The target is the UPF0178 protein GCM10011391_27360 from Pullulanibacillus.

Target sequence: MVETKAKNDLKTKDDRCFLYVDADACPVKDEISKVAHAYNIDVIYVASYNHLSSNNKGHWIMVDPDREAADLYIVNHVKAGDIVVTWDMGLAGLLTNRRVYVITPNGKVIEEEQMPEILHFRYLAKMERMAHKHTKGPKPFTDVDRHYFVEGLTALIRRKQAQLNE

Starting minibinder sequence: MTKEERQRRVTARYTPLYKALSAEMDAINEAGIEVQEALDDGDDDNKEELKKELKALKAQAKRVHKRLERLFDNYKIEVNQ

The predicted pose of the binder on its target:
């Protein structure tokens, strides 16, 4: 009975957490892969072009080269309790209202209570400048930036798992 | 028709609708950022007009966000039929 229940839990995808990544704009794919594997979370990378040089293990979904196609894929497949890594604050607002956890590549966890503040234009300008800095070219994400993201994602996962056990 | 084939057709129909709303939201956000930066510069005799404009832009952004939420809800219903 216990083993049968455990087998059913392992086969129930609806009870398992997925982590969706907008891969085209994400500078922390390696960090995501490592943390997700440590916590047994399945990662789905959504991309509009082939990332052949990437060594990130996980399920890769290719969508049309329209940036909004990735958003619609995530919106269609994400469920309450899933995690999304994105810079897109508009998408974040749609997701947090449906109890989806959102974290930015610079490690900021977005809460539903923050969405009125997040729609404030001063905050949007700040976030767009940070996204531009961290997503441009072959730089500027540092080891400190990556450590901050890892801490943010790890804390989010631990908080989520503590809530499920209650 | 397979479930995957239906999902692709529904997604293709909704993608341009989402693009249009996203572009509208982007335009509102860009305008709002410019007005907010003008307010933050602090010396403008038009401060009250800028505050009124900012309030109107925030209201527009909320309305477009509600339309995005509705589009999202309709999409999830159709794509999962």
């Amino acid at each position: 009975m216990v083993e049968t229940k455990a087998k059913n839990d392992l086969k129930t995808k609806d009870d398992r957490c997925f982590l969706y990544v907008d891969a085209d704009a994400c500078p922390v794919k390696d960090e995501i892969s490592k943390v997700a594997h440590a916590y047994n979370i399945d990662v789905i990378y959504v991309a509009s072009y082939n990332h052949l040089s990437s060594n990130n293990k996980g399920h890769w979904i290719m969508v049309d080269p329209d940036r909004e196609a990735a958003d619609l894929y995530i919106v269609n497949h994400v469920k309450a309790g899933d995690i999304v890594v994105t810079w897109d604050m508009g998408l974040a607002g749609l997701l947090t209202n449906r109890r989806v956890y959102v974290i930015t590549p610079n490690g900021k966890v977005i809460e539903e209570e923050q969405m009125p503040e997040i729609l404030h234009f001063r905050y949007l300008a700040k976030m767009e400048r940070m996204a531009h800095k961290h997503t441009k070219g072959p730089k500027p994400f540092t080891d400190v930036d990556r450590h901050y993201f890892v801490e943010g994602l790890t804390a989010l996962i631990r908080r989520k798992q503590a809530q499920l056990n209650e | 028709m397979t479930k995957e084939e239906r999902q692709r057709r529904v997604t293709a129909r909704y993608t341009p609708l989402y693009k249009a709303l996203s572009a509208e939201m982007d335009a509102i956000n860009e305008a709002g950022i410019e007005v907010q930066e003008a307010l933050d510069d602090g010396d403008d005799d038009n401060k009250e007009e800028l505050k009124k404009e900012l309030k109107a832009l925030k209201a527009q952004a909320k309305r477009v966000h509600k339309r995005l939420e509705r589009l999202f809800d309709n999409y999830k219903i159709e794509v999962n039929q």

Every structure and every statement about binding below comes from a computed prediction, and none from a measurement.

The first variant, E37P, ranked about level with the starting design. E37, in the binder's first helix, had only grazed the target's A125, and proline made no lasting contact. The binder's I33 also lost touch with the target's F121. Proline usually disturbs a helix, so the tolerance suggests that this peripheral position contributed little. The starting design remained the parent sequence.

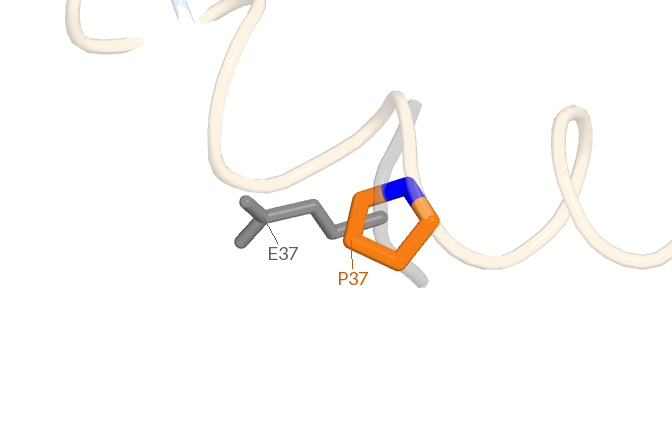
E37P with the old binder laid onto the new pose, the old side chain in gray and the new one in orange; target residues, blue in these close-ups, are too distant to be drawn here. Each close-up shows one of several predicted models, with close polar atoms joined by dashes; only those that persist from model to model count as bonds in the text.

H65F, in the second helix, was predicted to bind better. The histidine had rested against the target's G93 and L94, whereas phenylalanine kept only G93, so the contacts alone do not explain the gain. Glycine leaves a helix surface exposed for a flat ring to lie on, and a nonpolar ring may be cheaper to bury there than a polar one. H65F joined the parent sequence.

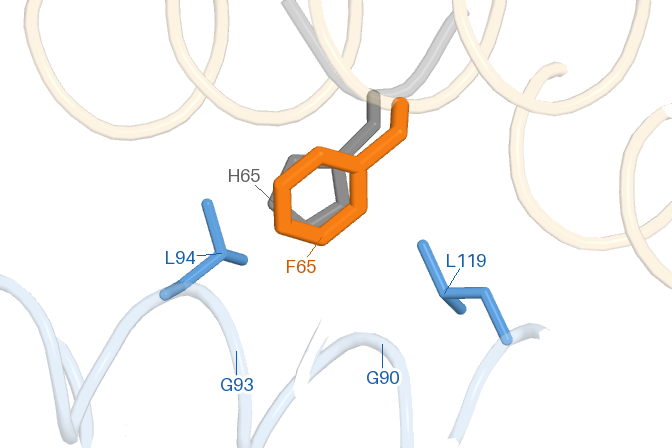
H65F beside the target's G90, G93, L94 and L119.

The double substitution F72V/Y75P ranked far lower than the parent sequence. In the second helix, F72 had lain against the target's V75 and L94, and Y75 against its L72. With both rings gone, the binder could no longer be placed reliably. Valine offers much less hydrophobic surface than phenylalanine, and proline can kink a helix, but the damage cannot be assigned to either change alone.

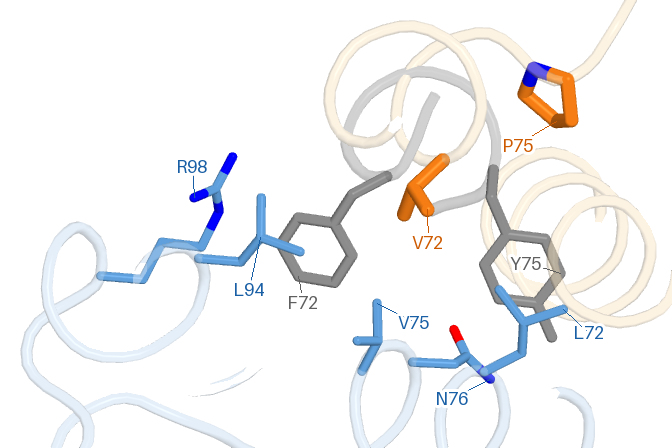
F72V/Y75P laid onto the earlier design's pose, with the target's L72, V75, N76, L94 and R98.

G32M was computed to be unfavorable. This first-helix glycine had sat just within reach of the target's F121, and methionine found no stable partner. Instead the binder shifted: its N29 and I33 came away from the target's L124, and its D40 lost a salt bridge to the target's R122. The absence of a side chain may have been what let the helix sit close.

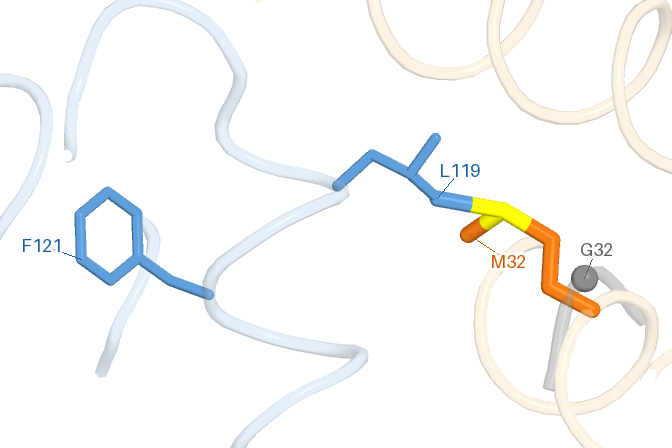
G32M near the target's L119 and F121.

L68Y, in the second helix, was predicted to bind worse. The leucine had only brushed the target's L94, yet with tyrosine the prediction did not settle on a dependable arrangement. No new contacts can be read from such a model, though a larger, more polar ring may have fitted poorly between the binder and the target.

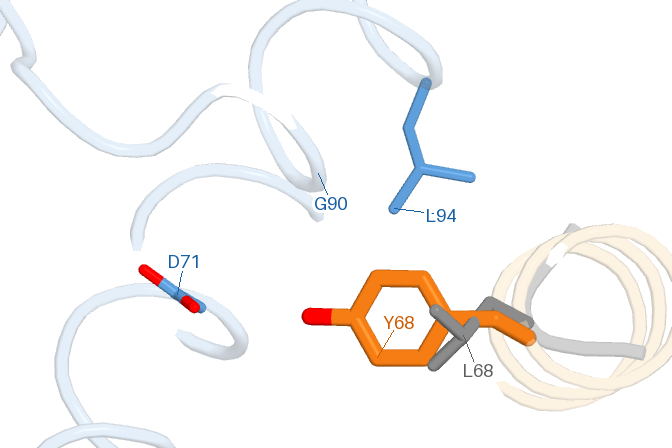
L68Y with the target's D71, G90 and L94.

T15K ranked higher. Threonine, in the first helix, had simply touched the target's D66. Lysine formed salt bridges with D64 and D66, both in a target loop, and lay against D66, E68 and A69. A long, flexible side chain with a positive tip suits such an acidic patch, which probably explains the improvement. The parent sequence now carried T15K and H65F.

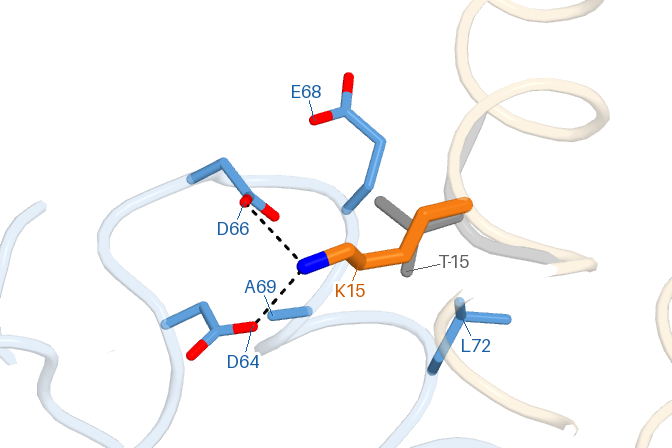
T15K among the target's D64, D66, E68, A69 and L72.

D73E left predicted binding essentially unchanged. The aspartate, in the second helix, had formed a salt bridge with the target's R98, while the longer glutamate held no consistent contact. That bridge therefore seems to have been worth little, as is common for charge pairs exposed to water. The parent sequence kept D73.

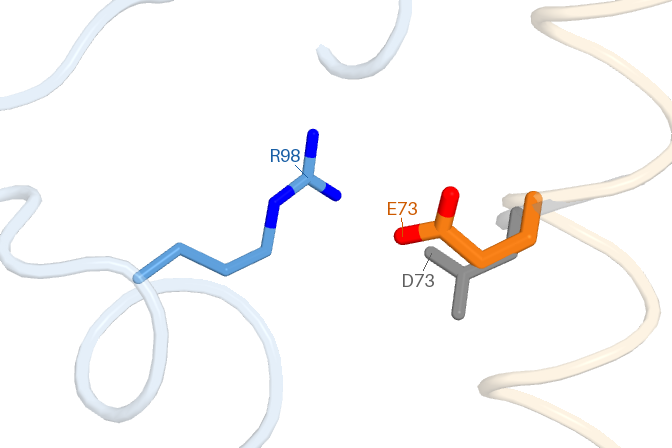
D73E and the target's R98.

K76F was computed to be strongly unfavorable. The lysine, late in the second helix, had leaned on the target's N76, whereas phenylalanine only skimmed the target's V75, V78 and R98. Elsewhere, the binder's K15 lost its close fit with D66 and A69, and its N80 lost a hydrogen bond to N76. Gains involving the binder's Y18, D26 and Y75 did not compensate. The bulky ring may have unsettled the interface without finding a good seat itself.

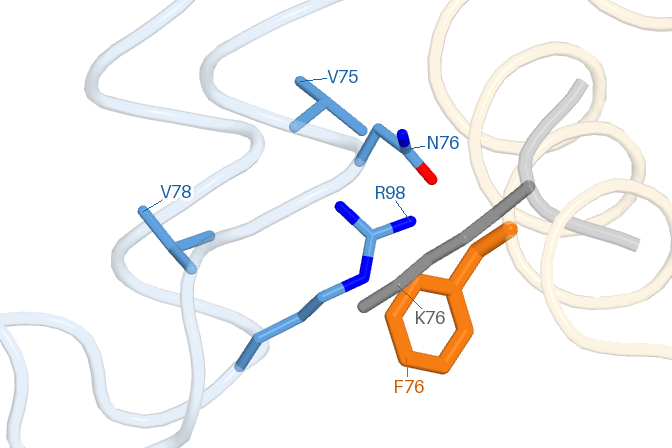
K76F with the target's V75, N76, V78 and R98.

K15F was predicted to bind much worse. It removed the lysine that had bridged to the target's D64 and D66, and the binder's placement became uncertain. Phenylalanine cannot pair with carboxylates, so the likely problem was a large nonpolar ring facing a patch that favors positive charge.

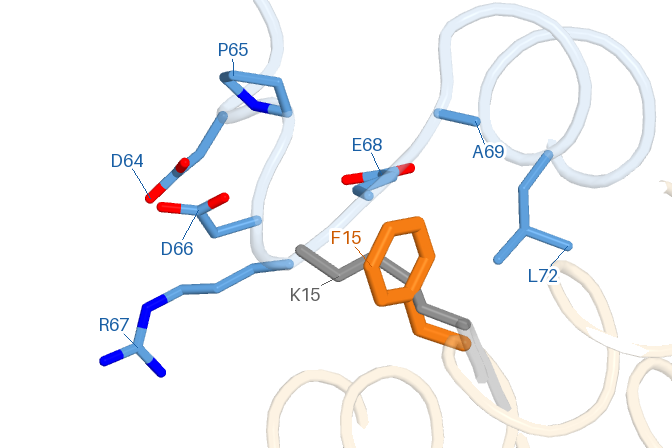
K15F beside the target's stretch from D64 to A69, along with L72.

S22N/E69M ranked far below the parent sequence. In the first helix, S22 had been in faint contact with the target's R67, and asparagine lay against it and hydrogen-bonded to both R67 and E68. In the second helix, methionine touched the target's L94, as glutamate had. The binder's D26, Y75 and K76 also gained interactions, while its K15 lost contact with E68. These changes do not readily account for so large a drop, and neither substitution was tested alone. Extra modelled contacts did not guarantee a better design.

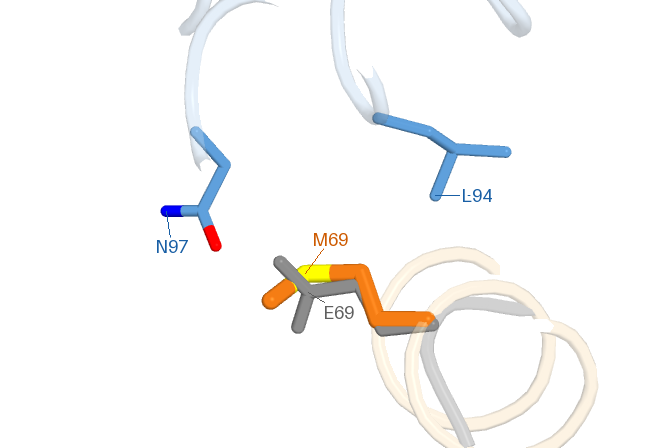
E69M, from the S22N/E69M variant, with the target's L94 and N97.

K15R was predicted to bind worse. Arginine preserved the salt bridges to the target's D64 and D66, but it rested against D64, A69 and L72, where lysine had rested against D66, E68 and A69. The penalty was milder than for phenylalanine, consistent with charge mattering here. Shape apparently mattered too, with the slimmer lysine fitting better than arginine's broad tip.

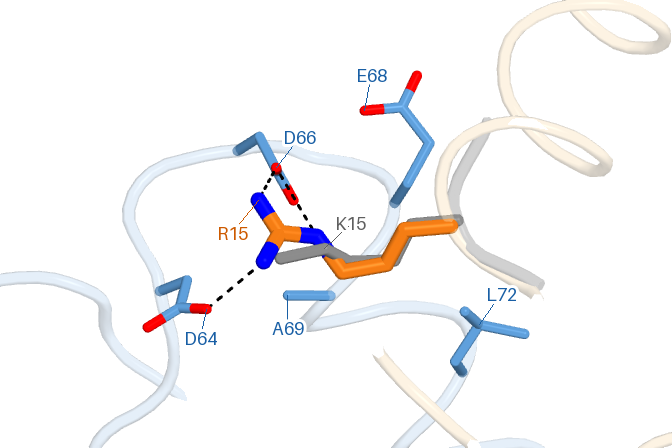
K15R among the target's D64, D66, E68, A69 and L72.

Y18W was computed to be highly unfavorable. The tyrosine, in the first helix, had lain against the target's E68 and D71 and hydrogen-bonded to D71. Tryptophan kept E68 but gave up D71, reaching toward the target's hydrophobic L72, V75 and L94. The second helix changed partners as well: its E69, F72 and Y75 gained contacts, but F72 lost the target's L72, and N80 lost its hydrogen bond to the target's N76. The larger ring probably both sacrificed a useful polar anchor and crowded its neighbors.

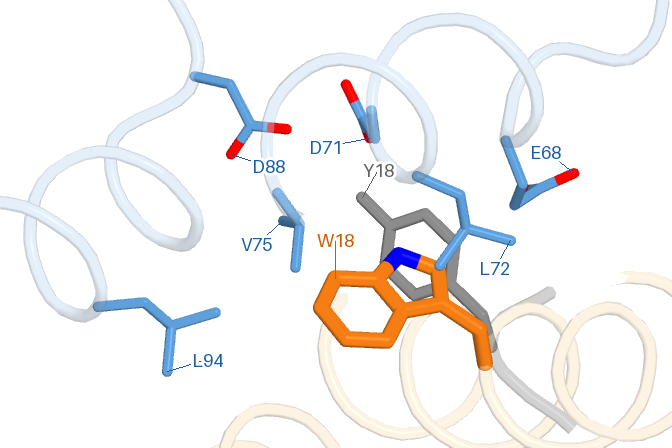
Y18W with the target's E68, D71, L72, V75, D88 and L94.

K19Y/L54M ranked much lower. In the first helix, tyrosine touched the target's E68 just as lysine had, though without a positive charge to complement it. In the second, L54 had rested on the target's F121, and methionine failed to hold that contact. The binder's Q36 also parted from the target's R122. Lost charge complementarity, a looser hold around F121, or both could have been responsible.

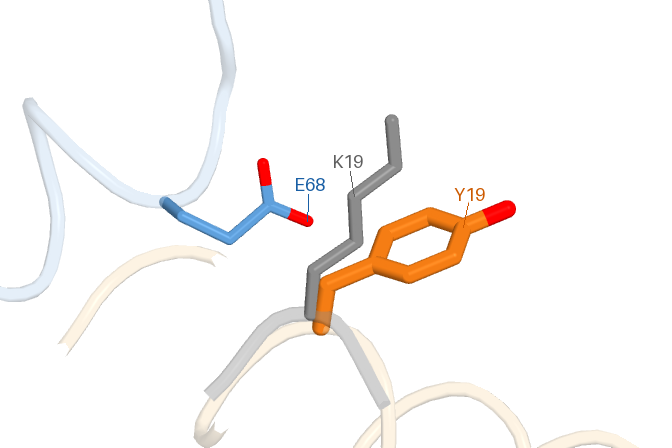
K19Y, from the K19Y/L54M variant, beside the target's E68.

Y18R was predicted to bind worse. Arginine stayed against the target's E68 and replaced the hydrogen bond to D71 with salt bridges to D71 and D88, while the binder's K15 lost contact with E68. Attractive as those bridges look, partly burying a charge is costly. Together with the tryptophan result, this suggests that the site prefers tyrosine's combination of a moderately sized ring and a hydroxyl.

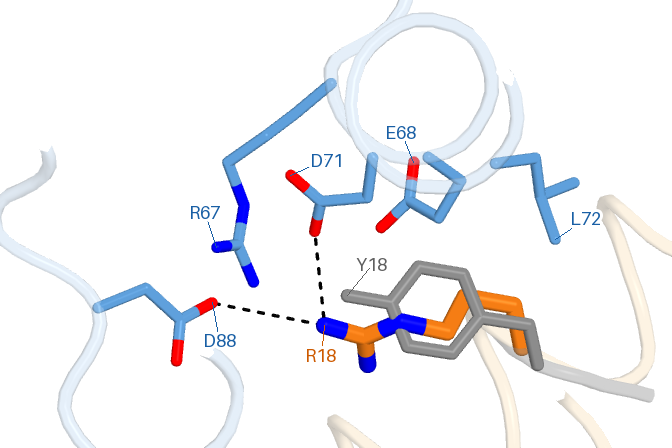
Y18R with the target's R67, E68, D71, L72 and D88.

A61Q/K76V, both in the second helix, ranked higher than the parent sequence. Alanine had hardly reached the target's F121, whereas glutamine lay against L119 and F121 and hydrogen-bonded to the backbone of L119. Valine traded lysine's contact with the target's N76 for a hydrophobic one with V75. The binder's Y18 also gained the target's L72, and its F65 gained M115. Glutamine plausibly filled a gap, and compact valine may have fitted where phenylalanine had not, but their contributions cannot be separated. Both entered the parent sequence.

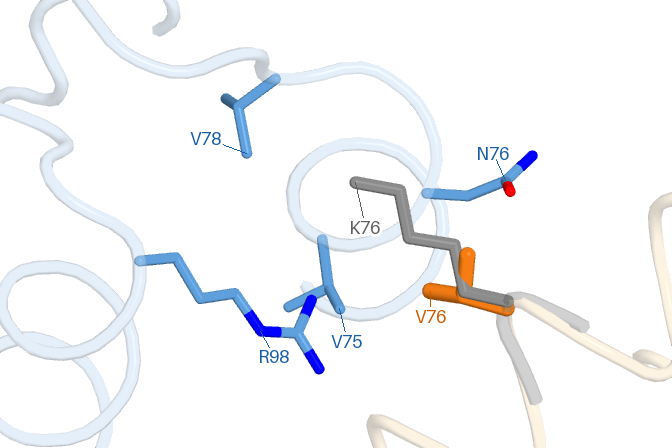
K76V, from the A61Q/K76V variant, with the target's V75, N76, V78 and R98.

K15Y/F72Q was predicted to bind far worse. K15 had supplied the salt bridges to the target's D64 and D66, and F72 had nestled among the target's L72, V75, L91 and L94. The variant had no trustworthy position on the target. Tyrosine removed the charge facing an acidic patch, echoing K15F, while glutamine put a polar group into a hydrophobic one. Either might have been enough, and neither was kept.

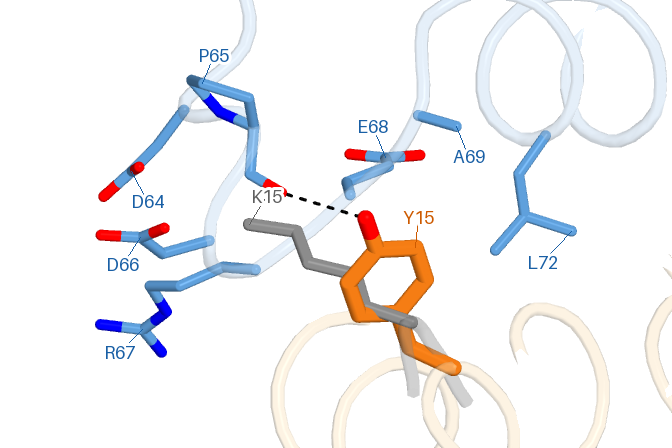
K15Y, from the K15Y/F72Q variant, beside the target's stretch from D64 to A69, along with L72.

The best design overall carried T15K/A61Q/H65F/K76V. It ranked far higher than the starting design, and its interface was predicted with confidence.

Final sequence: MTKEERQRRVTARYKPLYKALSAEMDAINEAGIEVQEALDDGDDDNKEELKKELKALKAQQKRVFKRLERLFDNYVIEVNQ

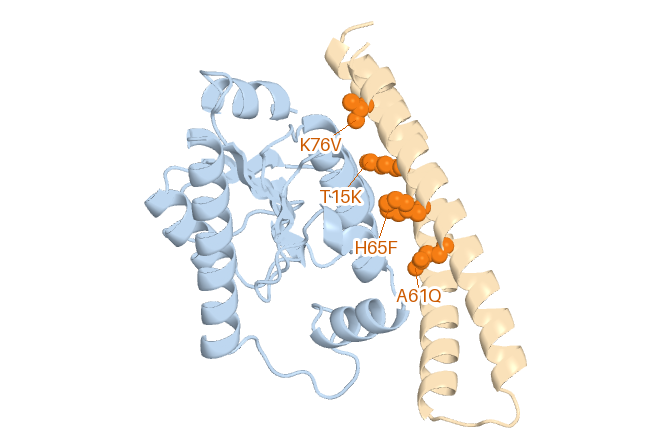
The whole final complex, with the target in pale blue, the binder in pale orange and the side chains that differ from the start as orange spheres.

For the acidic side of this target, the predictions favor lysine at binder position 15, paired with the target's D64 and D66, and tyrosine at 18, hydrogen-bonded to D71. On the hydrophobic surface, they favor phenylalanine at 65, over the target's G93 and L94. They also support keeping the binder's F72 against the target's L72, V75, L91 and L94, with Y75 beside it, although those two were changed only in double substitutions. Around the target's F121, the best design used I33, L54, L57 and K58, and glutamine at 61 was favored together with a small hydrophobic valine at 76. Binder positions 37 and 73 appeared more forgiving.

The predictions argue against aromatic rings at 15, arginine at 15 or 18, and added bulk such as tryptophan at 18, methionine at 32, tyrosine at 68 or phenylalanine at 76. Overall, they favor side chains that match both the chemistry and the available space, even over ones that appear to offer additional contacts.